Tuning a minibinder against an Apea-like HEPN domain

The target is an Apea-like HEPN domain-containing protein from unclassified Limnohabitans.

Target sequence: MTVKTQRARRVLNDARFALEKFKENPIDVDFRHLVVLCCVLIRTVGDALKKENEEDKINLKKQNDYYKKVISSDNLYTNFIKSSRDSIIHEYIARIEWESNTDLEKNHSMEYLMKEGIFKGNDFRELVGQSIEFWEKHLTLIENI

Starting binder: HKNMTSSEEMIALMERAKEYLAEAAESDDDDGDDFDDIDPKENAKINKKAAKALSRAVRFIKKENGLDDN

The two are predicted to dock like this:
Amino acid sequence: MTVKTQRARRVLNDARFALEKFKENPIDVDFRHLVVLCCVLIRTVGDALKKENEEDKINLKKQNDYYKKVISSDNLYTNFIKSSRDSIIHEYIARIEWESNTDLEKNHSMEYLMKEGIFKGNDFRELVGQSIEFWEKHLTLIENI
Amino acid sequence: HKNMTSSEEMIALMERAKEYLAEAAESDDDDGDDFDDIDPKENAKINKKAAKALSRAVRFIKKENGLDDN
Repeated sequence: MTVKTQRARRVLNDARFALEKFKENPIDVDFRHLVVLCCVLIRTVGDALKKENEEDKINLKKQNDYYKKVISSDNLYTNFIKSSRDSIIHEYIARIEWESNTDLEKNHSMEYLMKEGIFKGNDFRELVGQSIEFWEKHLTLIENI
Repeated sequence: HKNMTSSEEMIALMERAKEYLAEAAESDDDDGDDFDDIDPKENAKINKKAAKALSRAVRFIKKENGLDDN
């Protein structure tokens, strides 16, 4: 029996869509809420995977072993995907340097650079994109074991 | 000013994200076979704050676009 990924892929598709909307730099949504949205979506892909397979002990074992062996040791997972949601309690925004574009001659682009941690200087939206690719890769691998 | 279709899509995303948080909280497995080893009380606090933030976002988007359902 193969590990089921339908719920996880539904969450991942929503994460991709949220990132596409965030990249449009919408003015009717506070960017801090978009940050929370992206953090929730990329973090809950794994929760959805576990939930979908929890009633099948073989699949649950397979996904848990893969997660522990491969996913939980990944730098992007540990230091961005997992930690971004966990930091919401206190100062998740403080870990992202807000470089709002105050120059009116620019095309209203905003850069959201990570302020601290191993990904300091990296763009938050780029890290979300990398997180989406991370999940696409691992969902494909895990459903084929 | 964004069109209403884009705002409605964003609202739907945020509502679905709240559903995903609720489903995650309903997992009956907190025995640490989850690779995160997170304290259940702390996890519940994080998810509650995230859900509140998303609810505020939905209210803000609805107000800015005249989509209040009342």

All structures and outcomes here are model predictions, and none has been checked by experiment.

The first step, E26K, brings no predicted gain or loss in binding. Binder residue 26, on the first helix, only grazes the target's K51 whichever charge it carries, which may be why the reversal matters so little. The starting design remains the parent sequence.

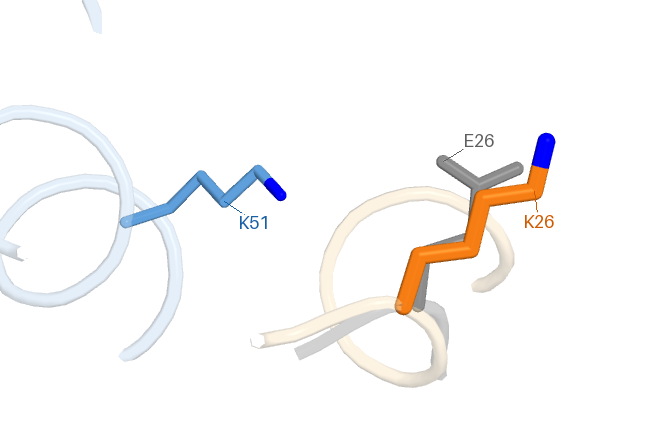
E26K beside target K51, with the old side chain in gray, the new one in orange and target residues in blue. Only one of the repeated predictions is pictured each time, with dashes for its possible hydrogen bonds; the text counts only contacts that most of the models share.

The predicted consequence of S7E + K45R + F60W is preserved binding. Binder W60 settles against target D28 and V29, but E7 replaces a hydrogen bond to D28 with a nearby like charge. Binder R45 hardly reaches the target. Gains and losses may cancel, and none of the substitutions is kept.

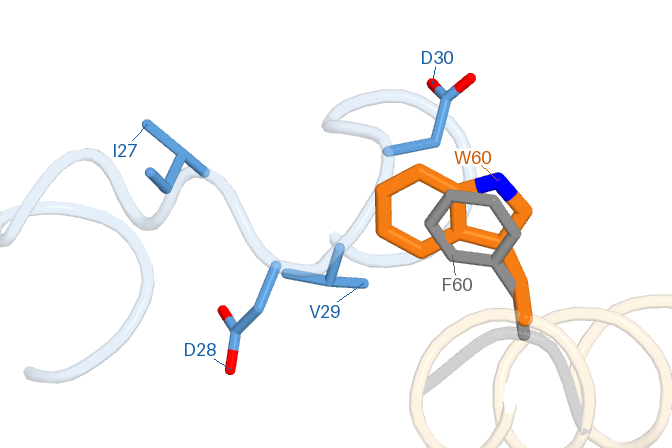
F60W with target I27, D28, V29 and D30.

With L13W + R16N + A57L in place, predicted binding falls. Binder L13 lies against target D14, F17, A18 and L37, while tryptophan leaves D14 and reaches K21. The binder's R16 salt bridge to D14 becomes a hydrogen bond, and its L57 touches target V36 as well as H33. Crowding or the lost charge pair could be responsible, and the set is dropped.

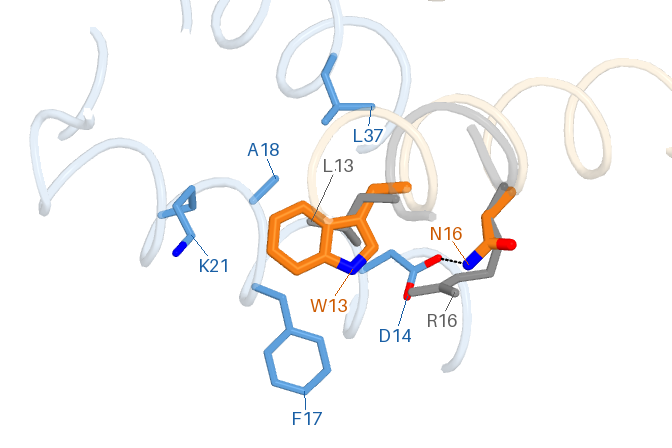
L13W and R16N with target D14, F17, A18, K21 and L37.

It would seem that L54W leaves predicted affinity lower. On the binder's second helix, L54 rests on target V36 and L37. Tryptophan also reaches V40, but the binder shifts its pose and its A17 loses contact with target L41. The ring is probably too bulky for this hydrophobic patch, so leucine stays.

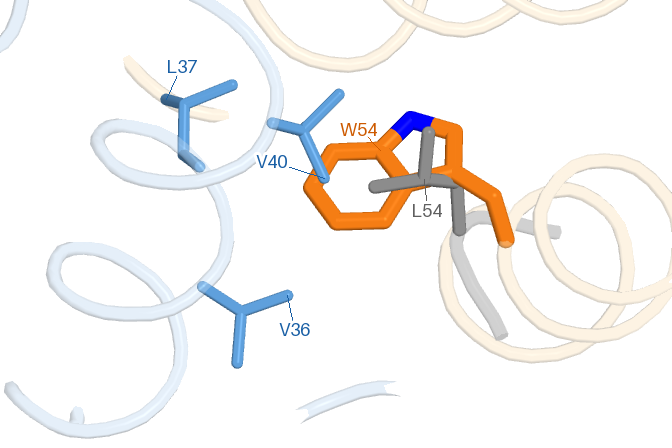
L54W with target V36, L37 and V40, the old binder laid onto the new pose.

Taken as a set, Y20T + F35M + N65S appears binding-neutral in the model. Binder Y20 lies on target V11, D14 and L41 and hydrogen-bonds to D14, whereas threonine touches only T44. In the binder's loop, M35 keeps target Y67 and exchanges S72 for K50 and Q63, while binder S65 makes no lasting contact. New pairings, such as binder E23 with target R7, may offset the lost tyrosine. The parent sequence is unchanged.

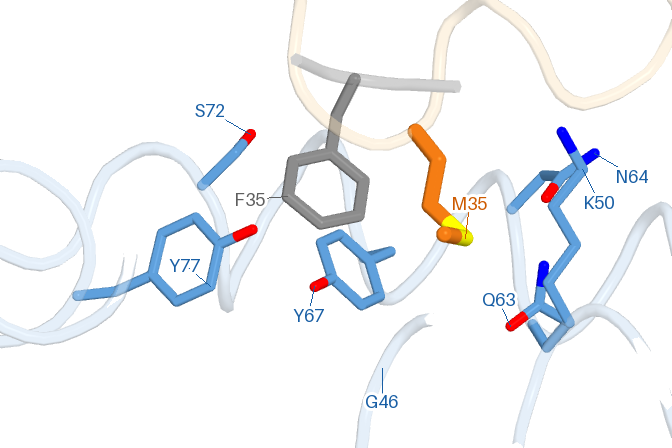
F35M with target K50, Q63, Y67, S72 and nearby residues.

The D34Y + L54E + F60R variant is dropped, as it is predicted to bind worse. Binder Y34 finds target K50, and R60 only brushes target H33. Binder E54 barely reaches the target's V36 and L37, where leucine sat closely. A charge facing this greasy surface is the likeliest culprit, though it is not tested alone.

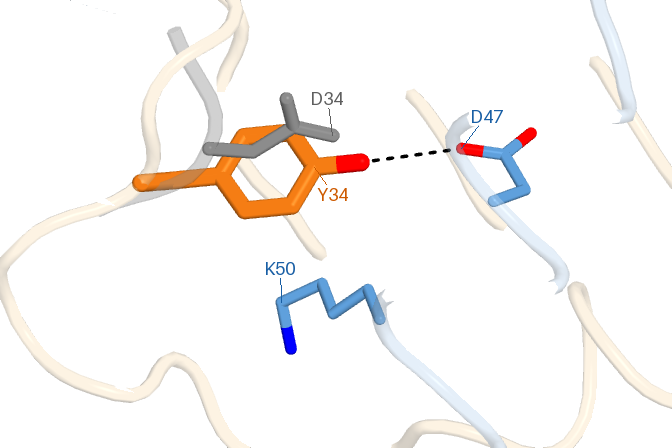
D34Y with target D47 and K50.

The modelled consequence of D34H is unchanged binding. Aspartate at this binder loop position has no stable partner, while histidine leans on target N64. A new contact from a loop evidently need not add much, and the substitution is left behind.

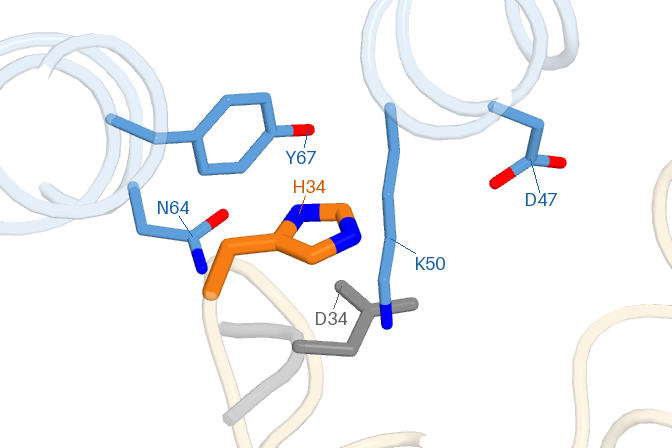
D34H with target D47, K50, N64 and Y67.

With L21F in place, binding is expected to fall. Both side chains at this position on the binder's first helix touch target V40, so the ring gains no new partner, and binder I46 loses contact with target D86. The larger residue may fit poorly, though the contacts do not settle it. The parent sequence stands.

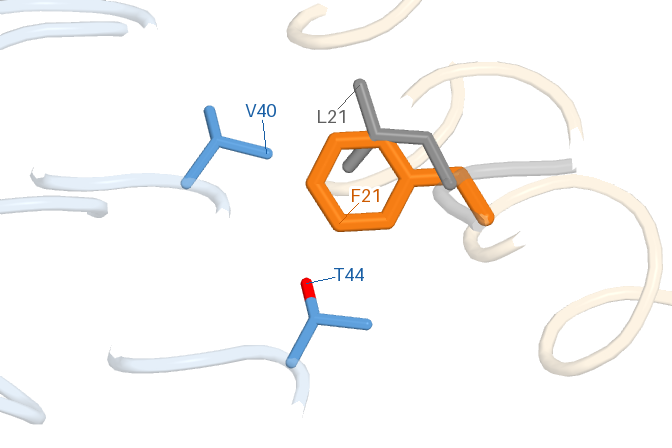
L21F with target V40 and T44.

It would seem that S6Y leaves predicted affinity higher. Serine, near the start of the binder's first helix, scarcely meets target K21. Tyrosine hydrogen-bonds to that residue's backbone and lies against K21, P26 and V29. A ring with a polar tip suits a site offering both nonpolar surface and exposed backbone, which apparently outweighs the lost hydrogen bond between binder S7 and target D28. This variant becomes the parent sequence.

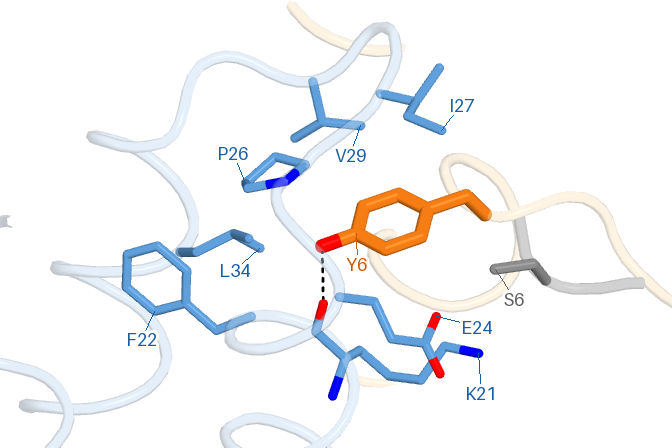
S6Y with target K21, P26, V29 and nearby residues.

Taken together, A24R + R56V + I61Y appears to disfavor binding in the model. Binder R24 adds a salt bridge to target D47, and position 56 has no steady partner either way. Binder Y61 hydrogen-bonds to target D30 but gives up the isoleucine's contact with V29. The binder's L54 also leaves target V40, and its N65 loses a bond to the target's D28 backbone. The new polar contacts may not repay these losses, and the set is discarded.

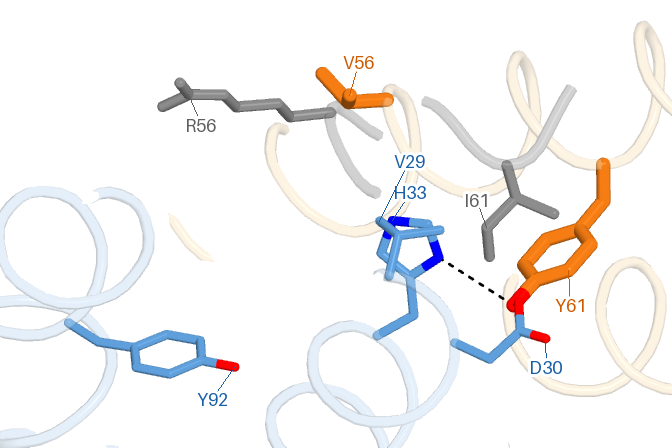
I61Y and R56V with target V29, D30, H33 and Y92.

The I46D variant shows no predicted gain or loss. On the binder's second helix, isoleucine rests on target R85, D86 and I89. Aspartate gives this up and puts a like charge near D86. That sounds costly, but new contacts, including a salt bridge from binder R56 to target E97, may compensate. The parent sequence keeps isoleucine.

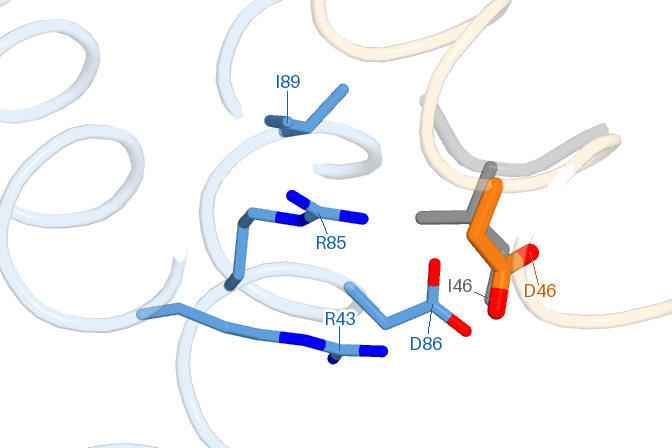
I46D with target R43, R85, D86 and I89.

The predicted consequence of L21N + E23D + I46D is strengthened binding. Binder N21 trades leucine's contact with target V40 for a hydrogen bond to T44, and binder A50 now touches V40. Binder D23 makes a backbone hydrogen bond with target K51. This time D46 forms a salt bridge with target R85 and touches I89, though it remains close to D86. Since I46D alone was neutral, the gain presumably needs one or both of its companions, whose small polar side chains suit this polar stretch of the target. All three enter the parent sequence.

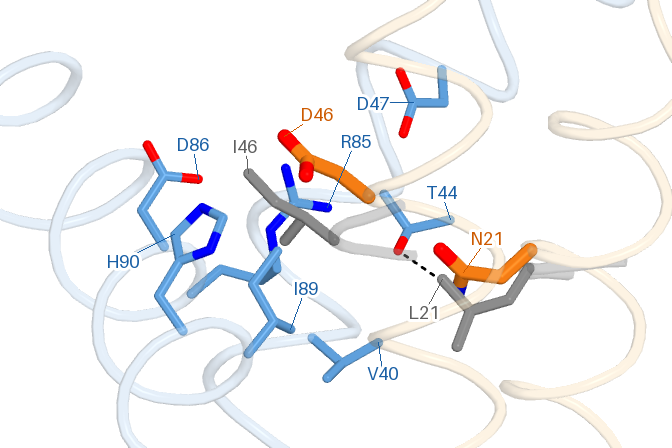
I46D and L21N with target V40, T44, R85, D86, I89 and nearby residues.

With E9Q + A22L + N47L in place, predicted binding stays level. Binder Q9 holds target K21 through a hydrogen bond instead of a salt bridge, and position 22 remains without a steady partner. Binder L47 rests on target D47, to which asparagine hydrogen-bonded. The polar contacts given up seem dispensable in this combination, but nothing is carried forward.

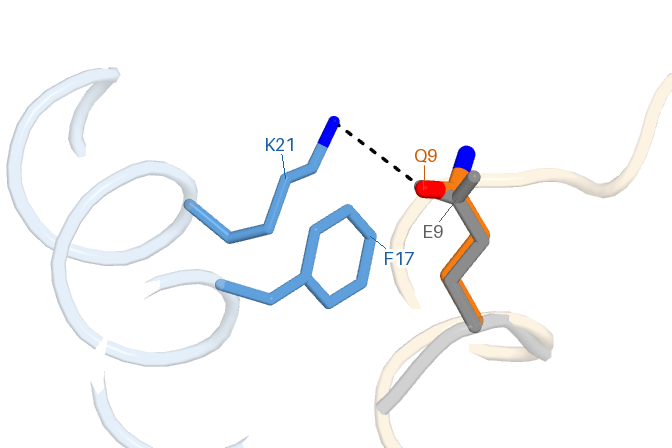
E9Q with target F17 and K21.

It would seem that L13D + R16K + A57F leaves predicted affinity far lower. Binder D13 gains a salt bridge to target K21 but abandons D14, F17 and A18. Binder K16 preserves the bridge to D14, while F57 spreads from target H33 onto V36 and Y92. Stripping leucine from a largely hydrophobic site is a plausible cause. However, this step and the earlier L13W set both enlarge binder A57 and replace R16, so the blame cannot be assigned. The set is rejected.

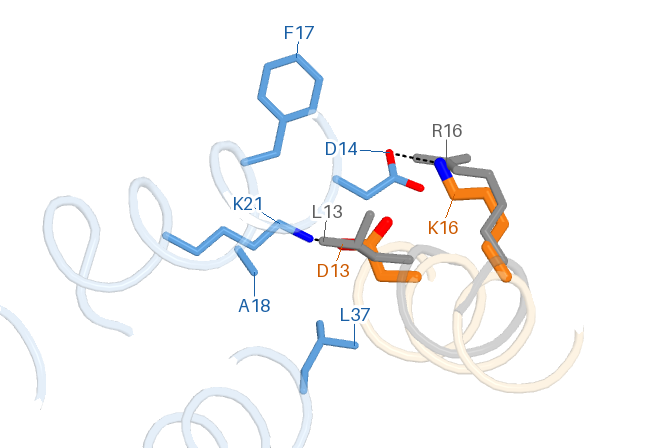
L13D and R16K with target D14, F17, A18, K21 and L37.

Taken on its own, M14L appears to disfavor binding strongly in the model. The binder's methionine spans target H33 and L37, while leucine touches only L37. Binder Y6 also loses target I27 and L34. The long, flexible methionine probably fills a space that a shorter, branched chain cannot, even though both are hydrophobic. M14 stays.

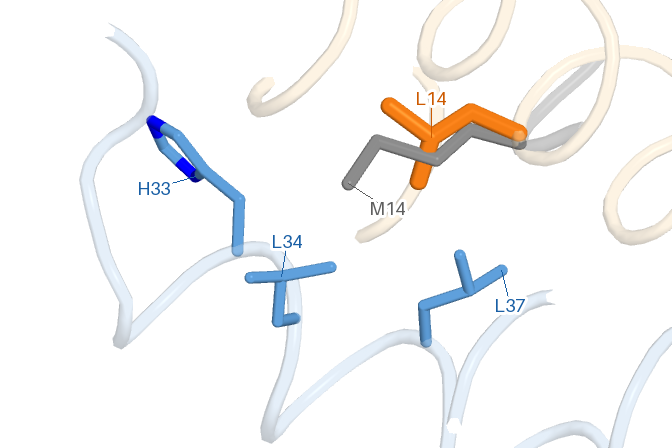
M14L with target H33, L34 and L37.

The N47L variant yields neither gain nor loss in predicted binding. As in the earlier combination, the binder's leucine lies against target D47 in place of a hydrogen bond. That bond seems to be worth no more than the contact replacing it, and the parent sequence keeps asparagine.

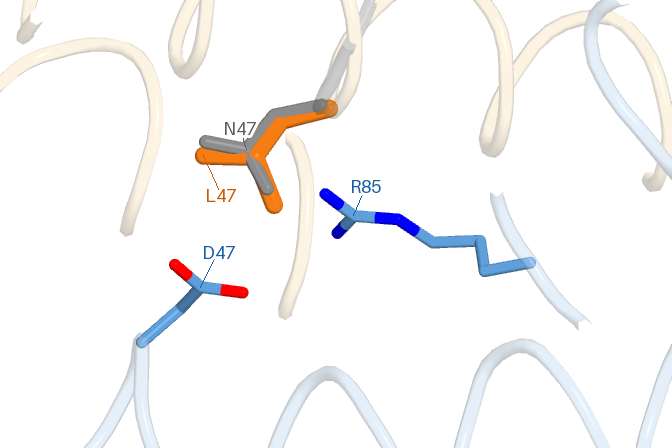
N47L with target D47 and R85.

The best design overall carries S6Y + L21N + E23D + I46D. It is predicted to bind better than the start, and its interface is modelled with confidence.

Final binder: HKNMTYSEEMIALMERAKEYNADAAESDDDDGDDFDDIDPKENAKDNKKAAKALSRAVRFIKKENGLDDN

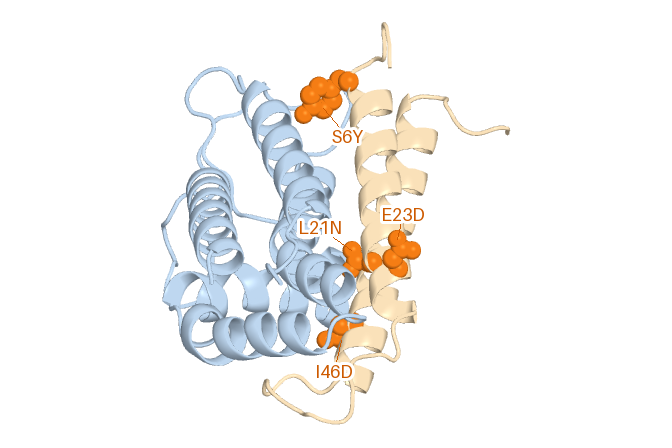
The final complex, with the target in pale blue, the binder in pale orange and side chains that differ from the start as orange spheres.

The predictions favor a closely fitted hydrophobic core over target H33, L34, L37, V40 and L41. The clearest preferences are for methionine at binder position 14 and leucine at 54, along with tyrosine at 6 to cover the target's K21, P26 and V29. Binder L13, R16, A57 and I61 are also worth keeping, although that evidence comes only from combined substitutions.

Toward target T44, K51 and R85, the predictions favor small polar residues, with binder N21, D23 and D46 working as a set. Binder positions 26, 34 and 47 tolerate the single substitutions tried without benefiting from them. The things to avoid are bulky rings at binder positions 21 and 54, a shorter branched chain at 14, and probably negative charge at 13 or 54, where the target offers mostly hydrophobic surface.